# Nanobody edits against a PhnB-like protein

The target is a PhnB-like domain-containing protein from Parvularculaceae.

Target sequence: MRLDVYLTFDGQCEEAMTFYQSVLGGKIETMMKVAGSPAESQYPPEAKDYVLHAHLQLQNLNIMASDAPPALYSKPAGMQIVIEPDETGEAERIYAALSEGGAIEHEMTATFFAKRYAMFADRFGVRWMIVCGAPEQN

Starting nanobody, numbered sequentially like the target: EVQLVESGGGLVQAGESLRLSCAASGSNLDYAAFGWYRQPPGKQREGVAAIFSGGRTVYAESVKGRFAISKANAKNTVYLQMNSLRPEDTAVYYCKVYRGLEDYWGQGTQVTVSS

Structure prediction before any mutation:
């Protein structure tokens, strides 16, 4: 049994997944467009650049994604992807990059449970949580 | 390097079934997506079905409900179960793997459906 993350976008899948790779690293294992695919005729002509399936392989997580047909898209709610960097400098770098143009829910700071903690939505509407390091003092 | 070998084609009568197999070899195929395509006589190659790394499937409208794509992960083998075959399903069928930004194709297997 394996658990994976599946993200849905409304036309921004390629841009978002490429961005996540640039910030988090990993390898894009698949980026399949609607154009030329078996499902092509089931999409309107303006959706030729829609992503039918994308897969970003990270060290400890697989993120799969697609651009939903308009009737199936809904904004994500009530969930976050949690990133646990080993070093605080990496936590700060990732926070600065992913949160740019998004919405800060909790600015990065030290807390009673972590040296660095933050919550935010990125510019694509995907919500993230960063937790790094043991607390300074208990 | 990825190599794909299709098998299971042949001559059948309309209404019958065939199962195509595509054996894939190569490193790093755990997260690959696979597809079946076909080229009817005198026509361009067209997509038939695909199966994604998470198990989600898509089908061309002309085969939906009649064809089923599946994958045996332990064997790196992709299948196309073709039921209720029609003369217009006559084509060379190709297996395709989507790995990274590159696509790899098999040599094709002929399926002929007589009326």
């Amino acid at each position: 049994m394996r658990l994976d993350v599946y993200l849905t976008f409304d036309g921004q899948c390629e841009e978002a997944m490429t961005f996540y790779q640039s910030v988090l690293g990993g390898k894009i294992e698949t980026m399949m467009k609607v154009a030329g695919s078996p499902a092509e005729s089931q999409y309107p002509p303006e959706a030729k650049d829609y992503v039918l399936h994308a897969h970003l392989q990270l060290q400890n997580l697989n993120i799969m994604a697609s651009d939903a047909p308009p009737a199936l898209y809904s904004k994500p709610a009530g969930m976050q992807i949690v990133i646990e960097p080993d070093e605080t400098g990496e936590a700060e770098r990732i926070y600065a990059a992913l949160s740019e143009g998004g919405a800060i829910e909790h600015e990065m700071t030290a807390t009673f449970f972590a040296k660095r903690y933050a919550m935010f939505a990125d510019r694509f509407g995907v919500r993230w949580m960063i937790v790094c390091g043991a607390p300074e003092q208990n | 390097e990825v190599q794909l070998v299709e098998s299971g084609g042949g001559l059948v009568q309309a209404g019958e079934s065939l199962r195509l197999s595509c054996a894939a070899s190569g490193s790093n195929l755990d997260y690959a997506a696979f597809g079946w395509y076909r080229q009817p006589p005198g026509k361009q190659r067209e997509g038939v079905a695909a199966i994604f790394s998470g198990g989600r499937t898509v089908y061309a409208e002309s085969v939906k409900g009649r064809f089923a794509i599946s994958k045996a992960n332990a064997k790196n083998t992709v299948y196309l179960q073709m039921n209720s075959l029609r003369p217009e399903d006559t084509a060379v069928y190709y297996c395709k793997v989507y790995r990274g930004l590159e696509d790899y194709w098999g040599q094709g297997t002929q399926v002929t459906v007589s009326s």

All structures and outcomes here are computational predictions, not measurements.

## Trial 1: F52Y and R56D

With F52Y and R56D in CDR2, the design ranks lower than the starting nanobody, which remains the baseline. Binder Tyr52 keeps the phenylalanine's packing against target Met32, Leu52 and His53. Binder Arg56 hydrogen-bonds to target Tyr6 and the Leu52 backbone, whereas the shorter, acidic aspartate finds no lasting partner. Those lost bonds may contribute, though the added hydroxyl could also matter.

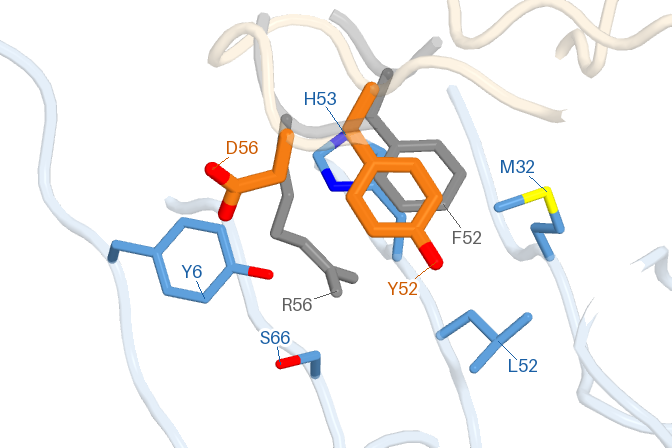
F52Y and R56D near target Tyr6, Met32, Leu52 and His53, with old side chains gray, new ones orange and target residues blue. In every panel, a dashed line is a polar contact in that particular model; the description keeps to bonds found in a majority of the models.

## Trial 2: S53Y and L101Y

S53Y in CDR2 and L101Y in CDR3 are expected to enhance affinity, and both enter the baseline. Binder position 53 trades serine's hydrogen bonds to target His53 and His55 for packing against Arg2 and His55. Binder Tyr101 rests on target Ile28 and Met31, where leucine had no steady contact, and neighboring Gly100 gains a backbone bond to target Met31. Either ring could help by covering more surface.

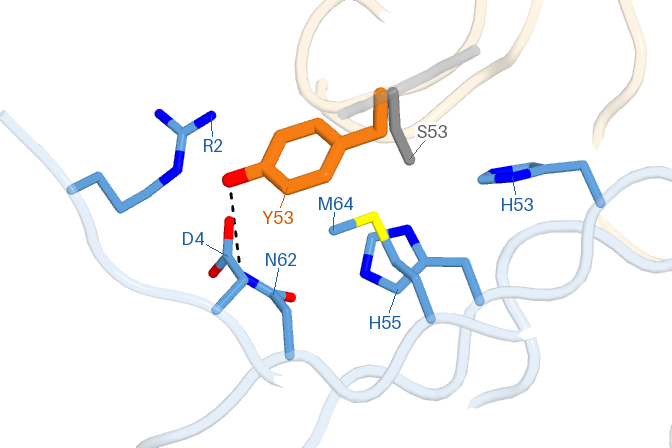
S53Y beside target Arg2, His53 and His55.

## Trial 3: Y53G, R56M and Y101L

Combining Y53G, R56M and Y101L ranks lower. Binder Gly53 makes a backbone hydrogen bond to target His53 but has no side chain to replace the tyrosine's packing. Binder Met56 and Leu101 hold no stable contacts, and the bond from Gly100 to target Met31 disappears. These losses plausibly add up.

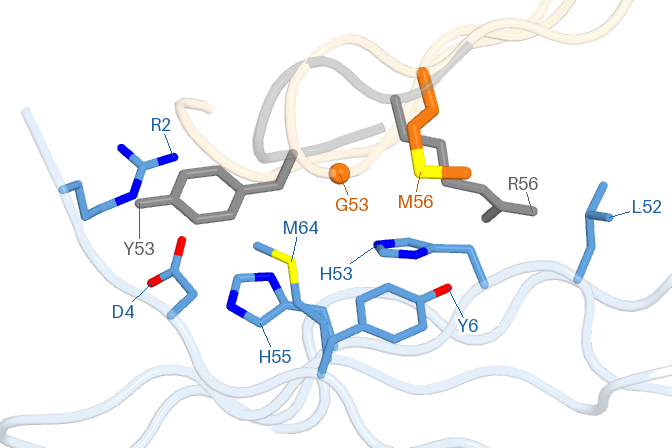
Y53G and R56M near target Arg2, Leu52, His53 and His55.

## Trial 4: F52Y, Y53F and Y98R

A large drop in rank follows F52Y, Y53F and Y98R. Binder Tyr52 keeps the same partners, while Phe53 shifts onto target Tyr6, His53 and Met64. In CDR3, Arg98 bonds to the target Met31 backbone but gives up tyrosine's packing on Met32. A charged group may be a poor substitute for a ring beside that nonpolar methionine, although its effect is not isolated.

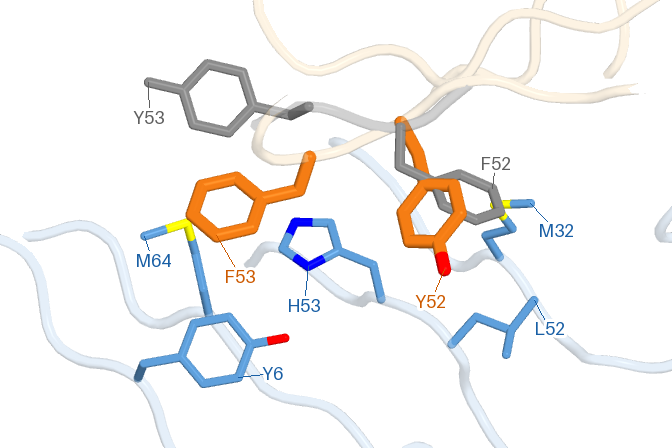
Y53F and F52Y near target Tyr6, Met32, His53 and Met64, with the old binder laid onto the new pose.

## Trial 5: Y59T and Y98F

Y59T in CDR2 with Y98F is predicted to reduce affinity. Binder Phe98 still lies against target Met32. Thr59, however, only grazes target Pro38 and Gln42, losing the backbone hydrogen bond that Tyr59 made to Gln42. Binder Gly100 also loses its bond to target Met31. Since both bonds use the binder's backbone, the side-chain changes probably act by repositioning it.

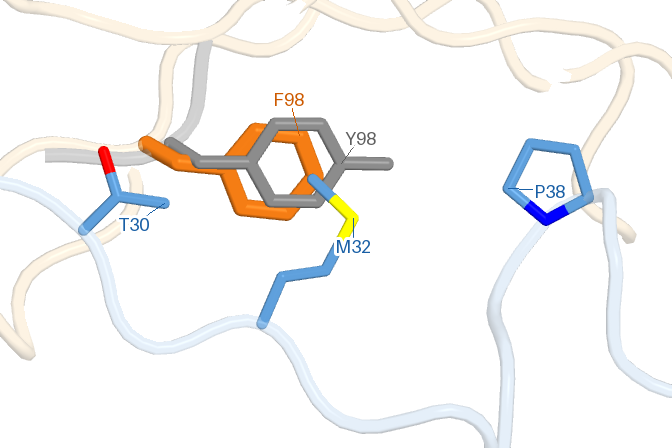
Y98F beside target Thr30, Met32 and Pro38.

## Trial 6: A32H and F52Q

The design carrying A32H in CDR1 and F52Q ranks much lower. Binder His32 bonds to target Glu29, where alanine merely brushed Thr30. Binder Gln52 still meets target Met32 and His53 but loses Leu52, and a polar amide likely suits this largely hydrophobic patch poorly. Binder Arg99 also comes close to the like-charged target Lys27.

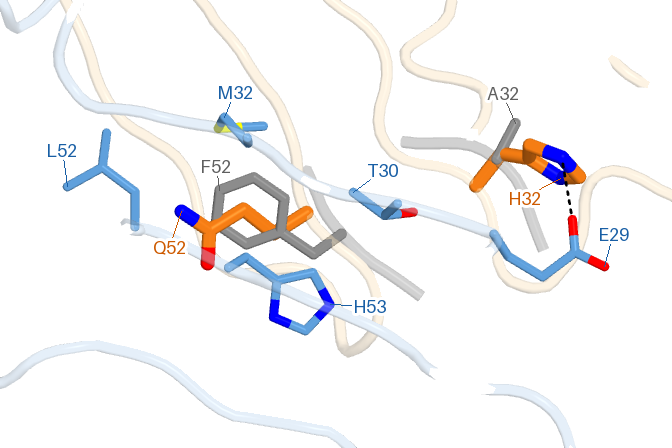
F52Q and A32H near target Glu29, Met32, Leu52 and His53.

## Trial 7: A33P, F52G and Y101L

A33P in CDR1, F52G and Y101L together are expected to reduce affinity sharply. Binder Pro33 extends alanine's faint contact with target Thr30 into packing on Thr30, Met32 and His53. Meanwhile, binder Gly52 and Leu101 lose the packing their aromatic predecessors supplied. Proline apparently cannot make up for removing both rings.

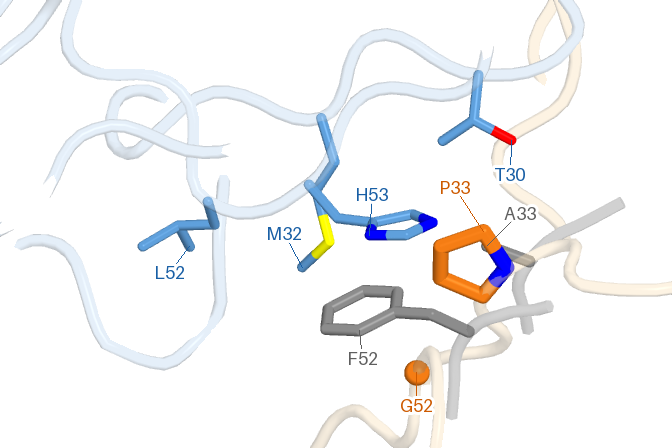
A33P and F52G beside target Thr30, Met32, Leu52 and His53.

## Trial 8: F52M, Y98W and Y101L

F52M, Y98W and Y101L leave the rank about unchanged, so the baseline stays. Binder Met52 packs against target Met32 and His53, and Trp98 retains the contact with Met32. Binder Leu101 only skims target Ile28 and Met31. Methionine has the same partners that glutamine had at binder position 52, suggesting that nonpolar character matters, though the tryptophan may be offsetting losses.

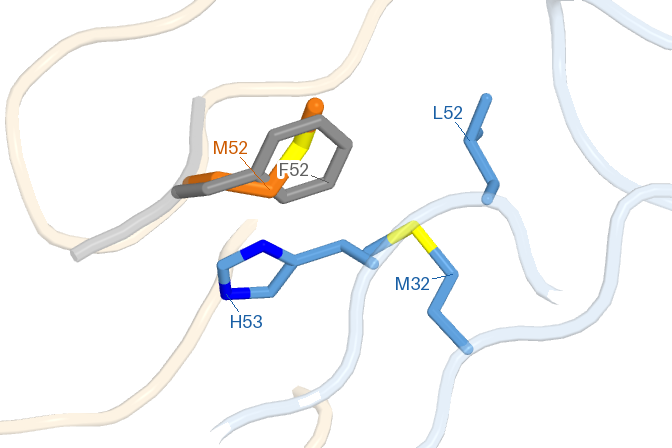
F52M against target Met32, Leu52 and His53.

## Trial 9: F52N, G54Q and R99H

F52N, G54Q and R99H rank far below the baseline. The complex cannot be placed reliably, so its new contacts offer no explanation. Beforehand, binder Gly54 had no persistent partner and Arg99 only lightly met target Glu29. That makes replacing the well-packed Phe52 with a small polar residue a reasonable suspect.

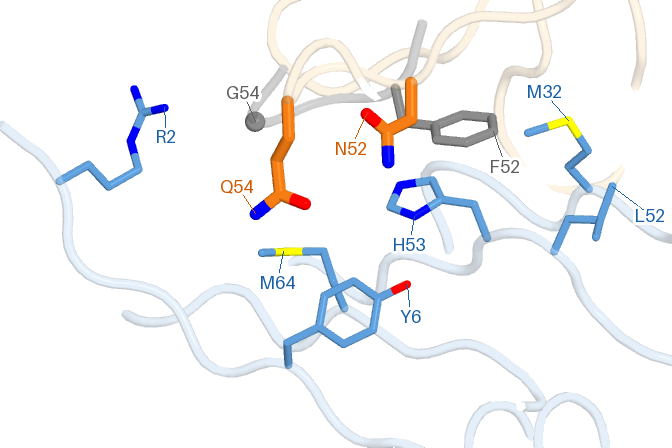
F52N and G54Q with target Tyr6, Met32, Leu52 and His53.

## Trial 10: N28G, Y31K and Y101F

Predicted affinity holds roughly level with N28G and Y31K in CDR1 plus Y101F, and none is kept. Binder Gly28 gives up only a marginal contact with target Lys27. Binder Lys31 preserves tyrosine's packing on target Glu29, His55 and Gln57 and adds a hydrogen bond to Gln57. Binder Phe101 still covers target Ile28 and Met31, suggesting that the ring can work without its hydroxyl.

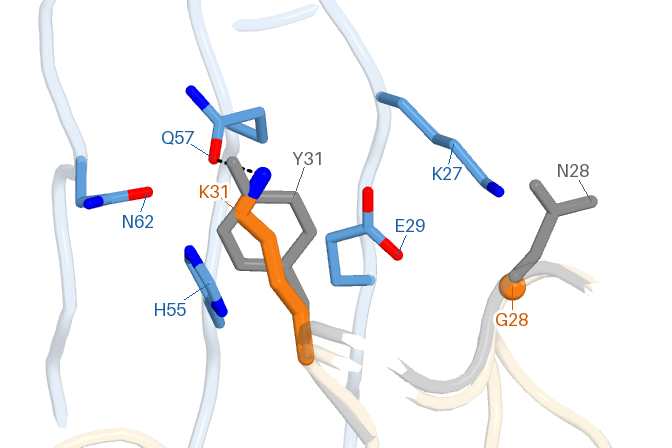
Y31K and N28G near target Lys27, Glu29, His55 and Gln57.

## Trial 11: N28I and Y31W

Introducing N28I and Y31W lowers the rank. Binder Ile28 makes no lasting contact, much like the glycine before it. Binder Trp31 packs on target Glu29 and His55 but loses Gln57. The bulkier ring may fit this polar surface less well, or the isoleucine may disturb the loop.

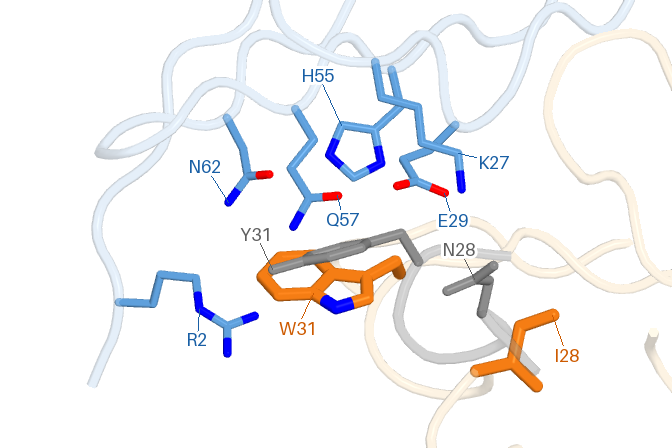
Y31W and N28I near target Lys27, Glu29, His55 and Gln57.

## Trial 12: Y53S and R56L

Y53S with R56L is expected to reduce affinity. Binder Ser53 recovers its hydrogen bonds to target His53 and His55 at the expense of the ring's packing. Binder Leu56 loses arginine's bond to the target Leu52 backbone. Binder Tyr101 remains in place, so it alone does not sustain the baseline's rank through these CDR2 changes.

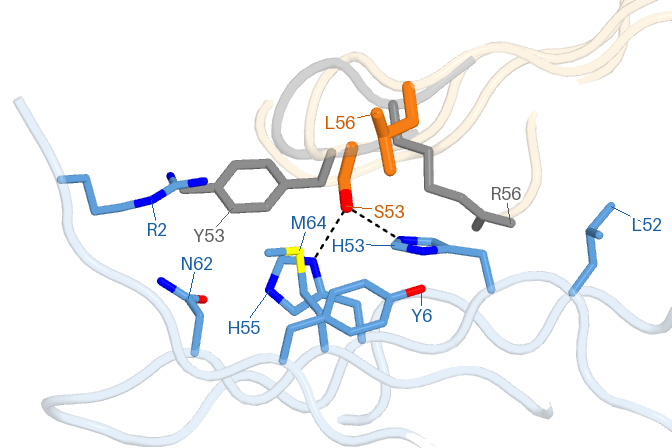
Y53S and R56L near target Arg2, Leu52, His53 and His55.

## Trial 13: A50Y and Y59L

The CDR2 pair A50Y and Y59L ranks much lower. Binder Tyr50 keeps alanine's contact with target Pro38 and also reaches Met32, while Leu59 retains the backbone bond to target Gln42. Binder Tyr98 gains contacts with target Thr30 and the Met31 backbone, as Gly100 loses its bond to Met31. The added ring may crowd CDR3, but the contacts do not clearly explain so large a drop.

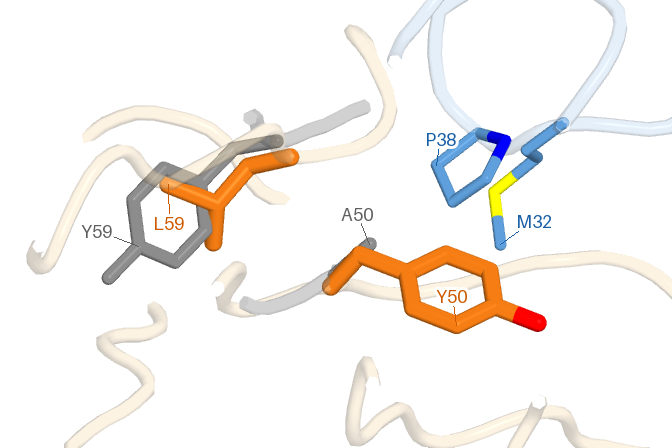
A50Y and Y59L, shown with target Met32 and Pro38.

## Trial 14: Y31R, R56M and Y101L

Y31R, R56M and Y101L bring a lower rank. Binder Arg31 behaves like the earlier lysine, packing on target Glu29, His55 and Gln57 and bonding to Gln57. Binder Met56 loses the bond to target Leu52 and just brushes His53. Binder Leu101 touches target Met31 but not Ile28, and Gly100 loses its bond to Met31. The losses outside CDR1 seem the likelier cause.

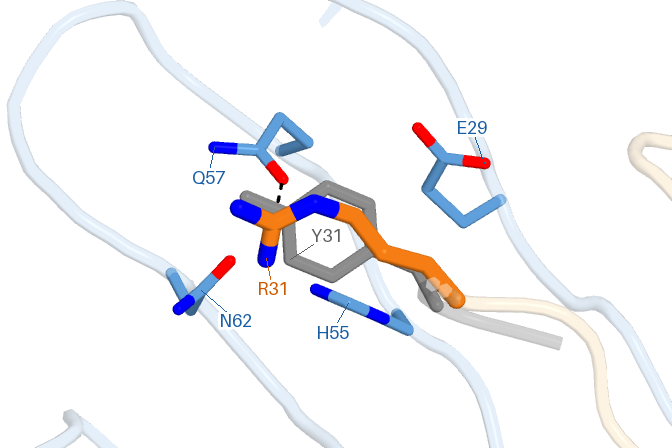
Y31R beside target Glu29, His55 and Gln57.

## Trial 15: G55D and R56M

Little changes in rank with G55D and R56M in CDR2, and the baseline stands. Neither new residue steadily contacts the target, so the bond to its Leu52 backbone is lost. Binder Tyr31 moves from target Glu29 and Gln57 to Arg2, while binder Asn28 bonds to Gln57. Binder Arg56 thus appears dispensable in this setting, perhaps because CDR1 compensates.

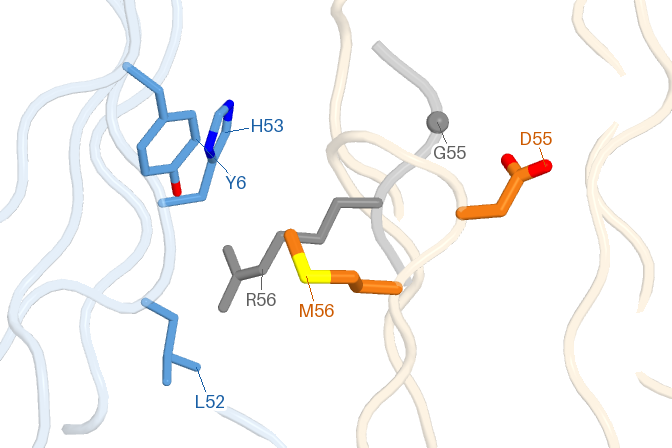
R56M and G55D near target Tyr6, Leu52 and His53.

## Trial 16: D30R, G54L and Y98W

With D30R in CDR1, G54L in CDR2 and Y98W, the design ranks higher, and all three are kept. Binder positions 30 and 54 have no stable target contact before or after. Binder Trp98 packs on target Met32 as tyrosine did, but offers a broader ring. Binder Tyr31 shifts from target Glu29 and Gln57 toward Arg2 and Met64, and binder Asn28 bonds to Gln57. Better packing or altered loop shape could explain the gain, but no edit can be credited alone.

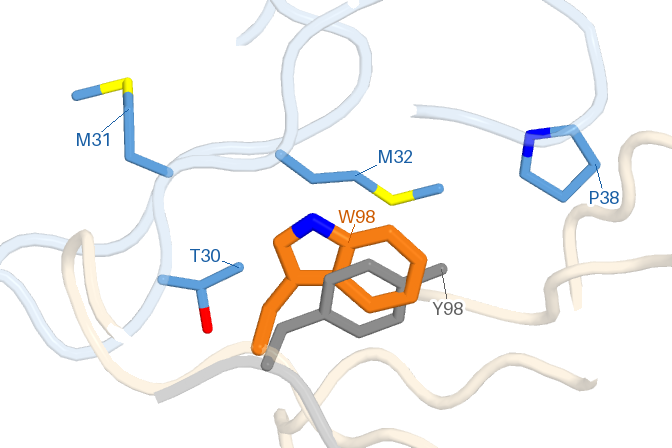
Y98W beside target Thr30, Met31, Met32 and Pro38.

## The resulting design

The best design carries D30R, S53Y, G54L, Y98W and L101Y. It ranks far higher than the start and has a confidently predicted interface.

Final sequence: EVQLVESGGGLVQAGESLRLSCAASGSNLRYAAFGWYRQPPGKQREGVAAIFYLGRTVYAESVKGRFAISKANAKNTVYLQMNSLRPEDTAVYYCKVWRGYEDYWGQGTQVTVSS

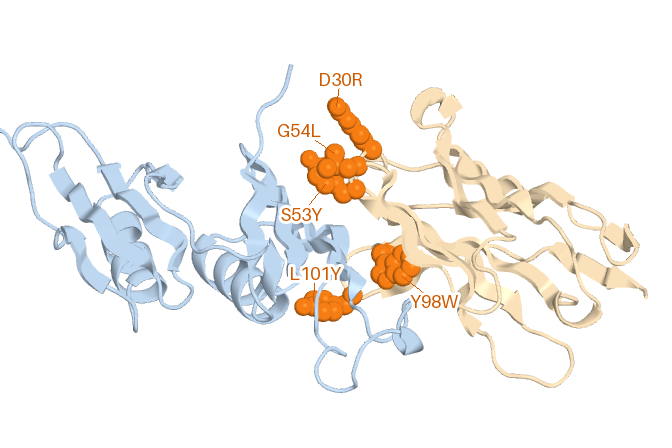
The final complex, with the target pale blue, the binder pale orange and side chains that differ from the start as orange spheres.

## What the target wants

The predictions favor nonpolar packing around target Met32. Binder Phe52 covers it along with target Leu52 and His53, while binder Trp98 supplies a second ring. Methionine at binder position 52 is tolerated in one combination.

Aromatic residues are also favored at binder positions 53 and 101. In the final model, Tyr53 lies against target Tyr6, His53 and Met64. Tyr101 packs on target Glu14, Thr18 and Met31 and hydrogen-bonds to Glu14. Binder Tyr31 engages target Arg2, His55 and Met64, though lysine appears workable there.

The polar contacts worth preserving run from the binder Gly100 backbone to target Glu29 and Met31, from binder Tyr59 and Lys64 to target Gln42, and from binder Tyr37 to target Gly36. Binder Arg99 forms a salt bridge with target Glu29, despite sitting near Lys27.

The predictions argue against glycine or polar residues at binder position 52, small residues at 53, arginine at 98, and replacing Ala50 or Tyr59 as tried here. Each warning rests on combined edits, so these are tendencies rather than isolated effects.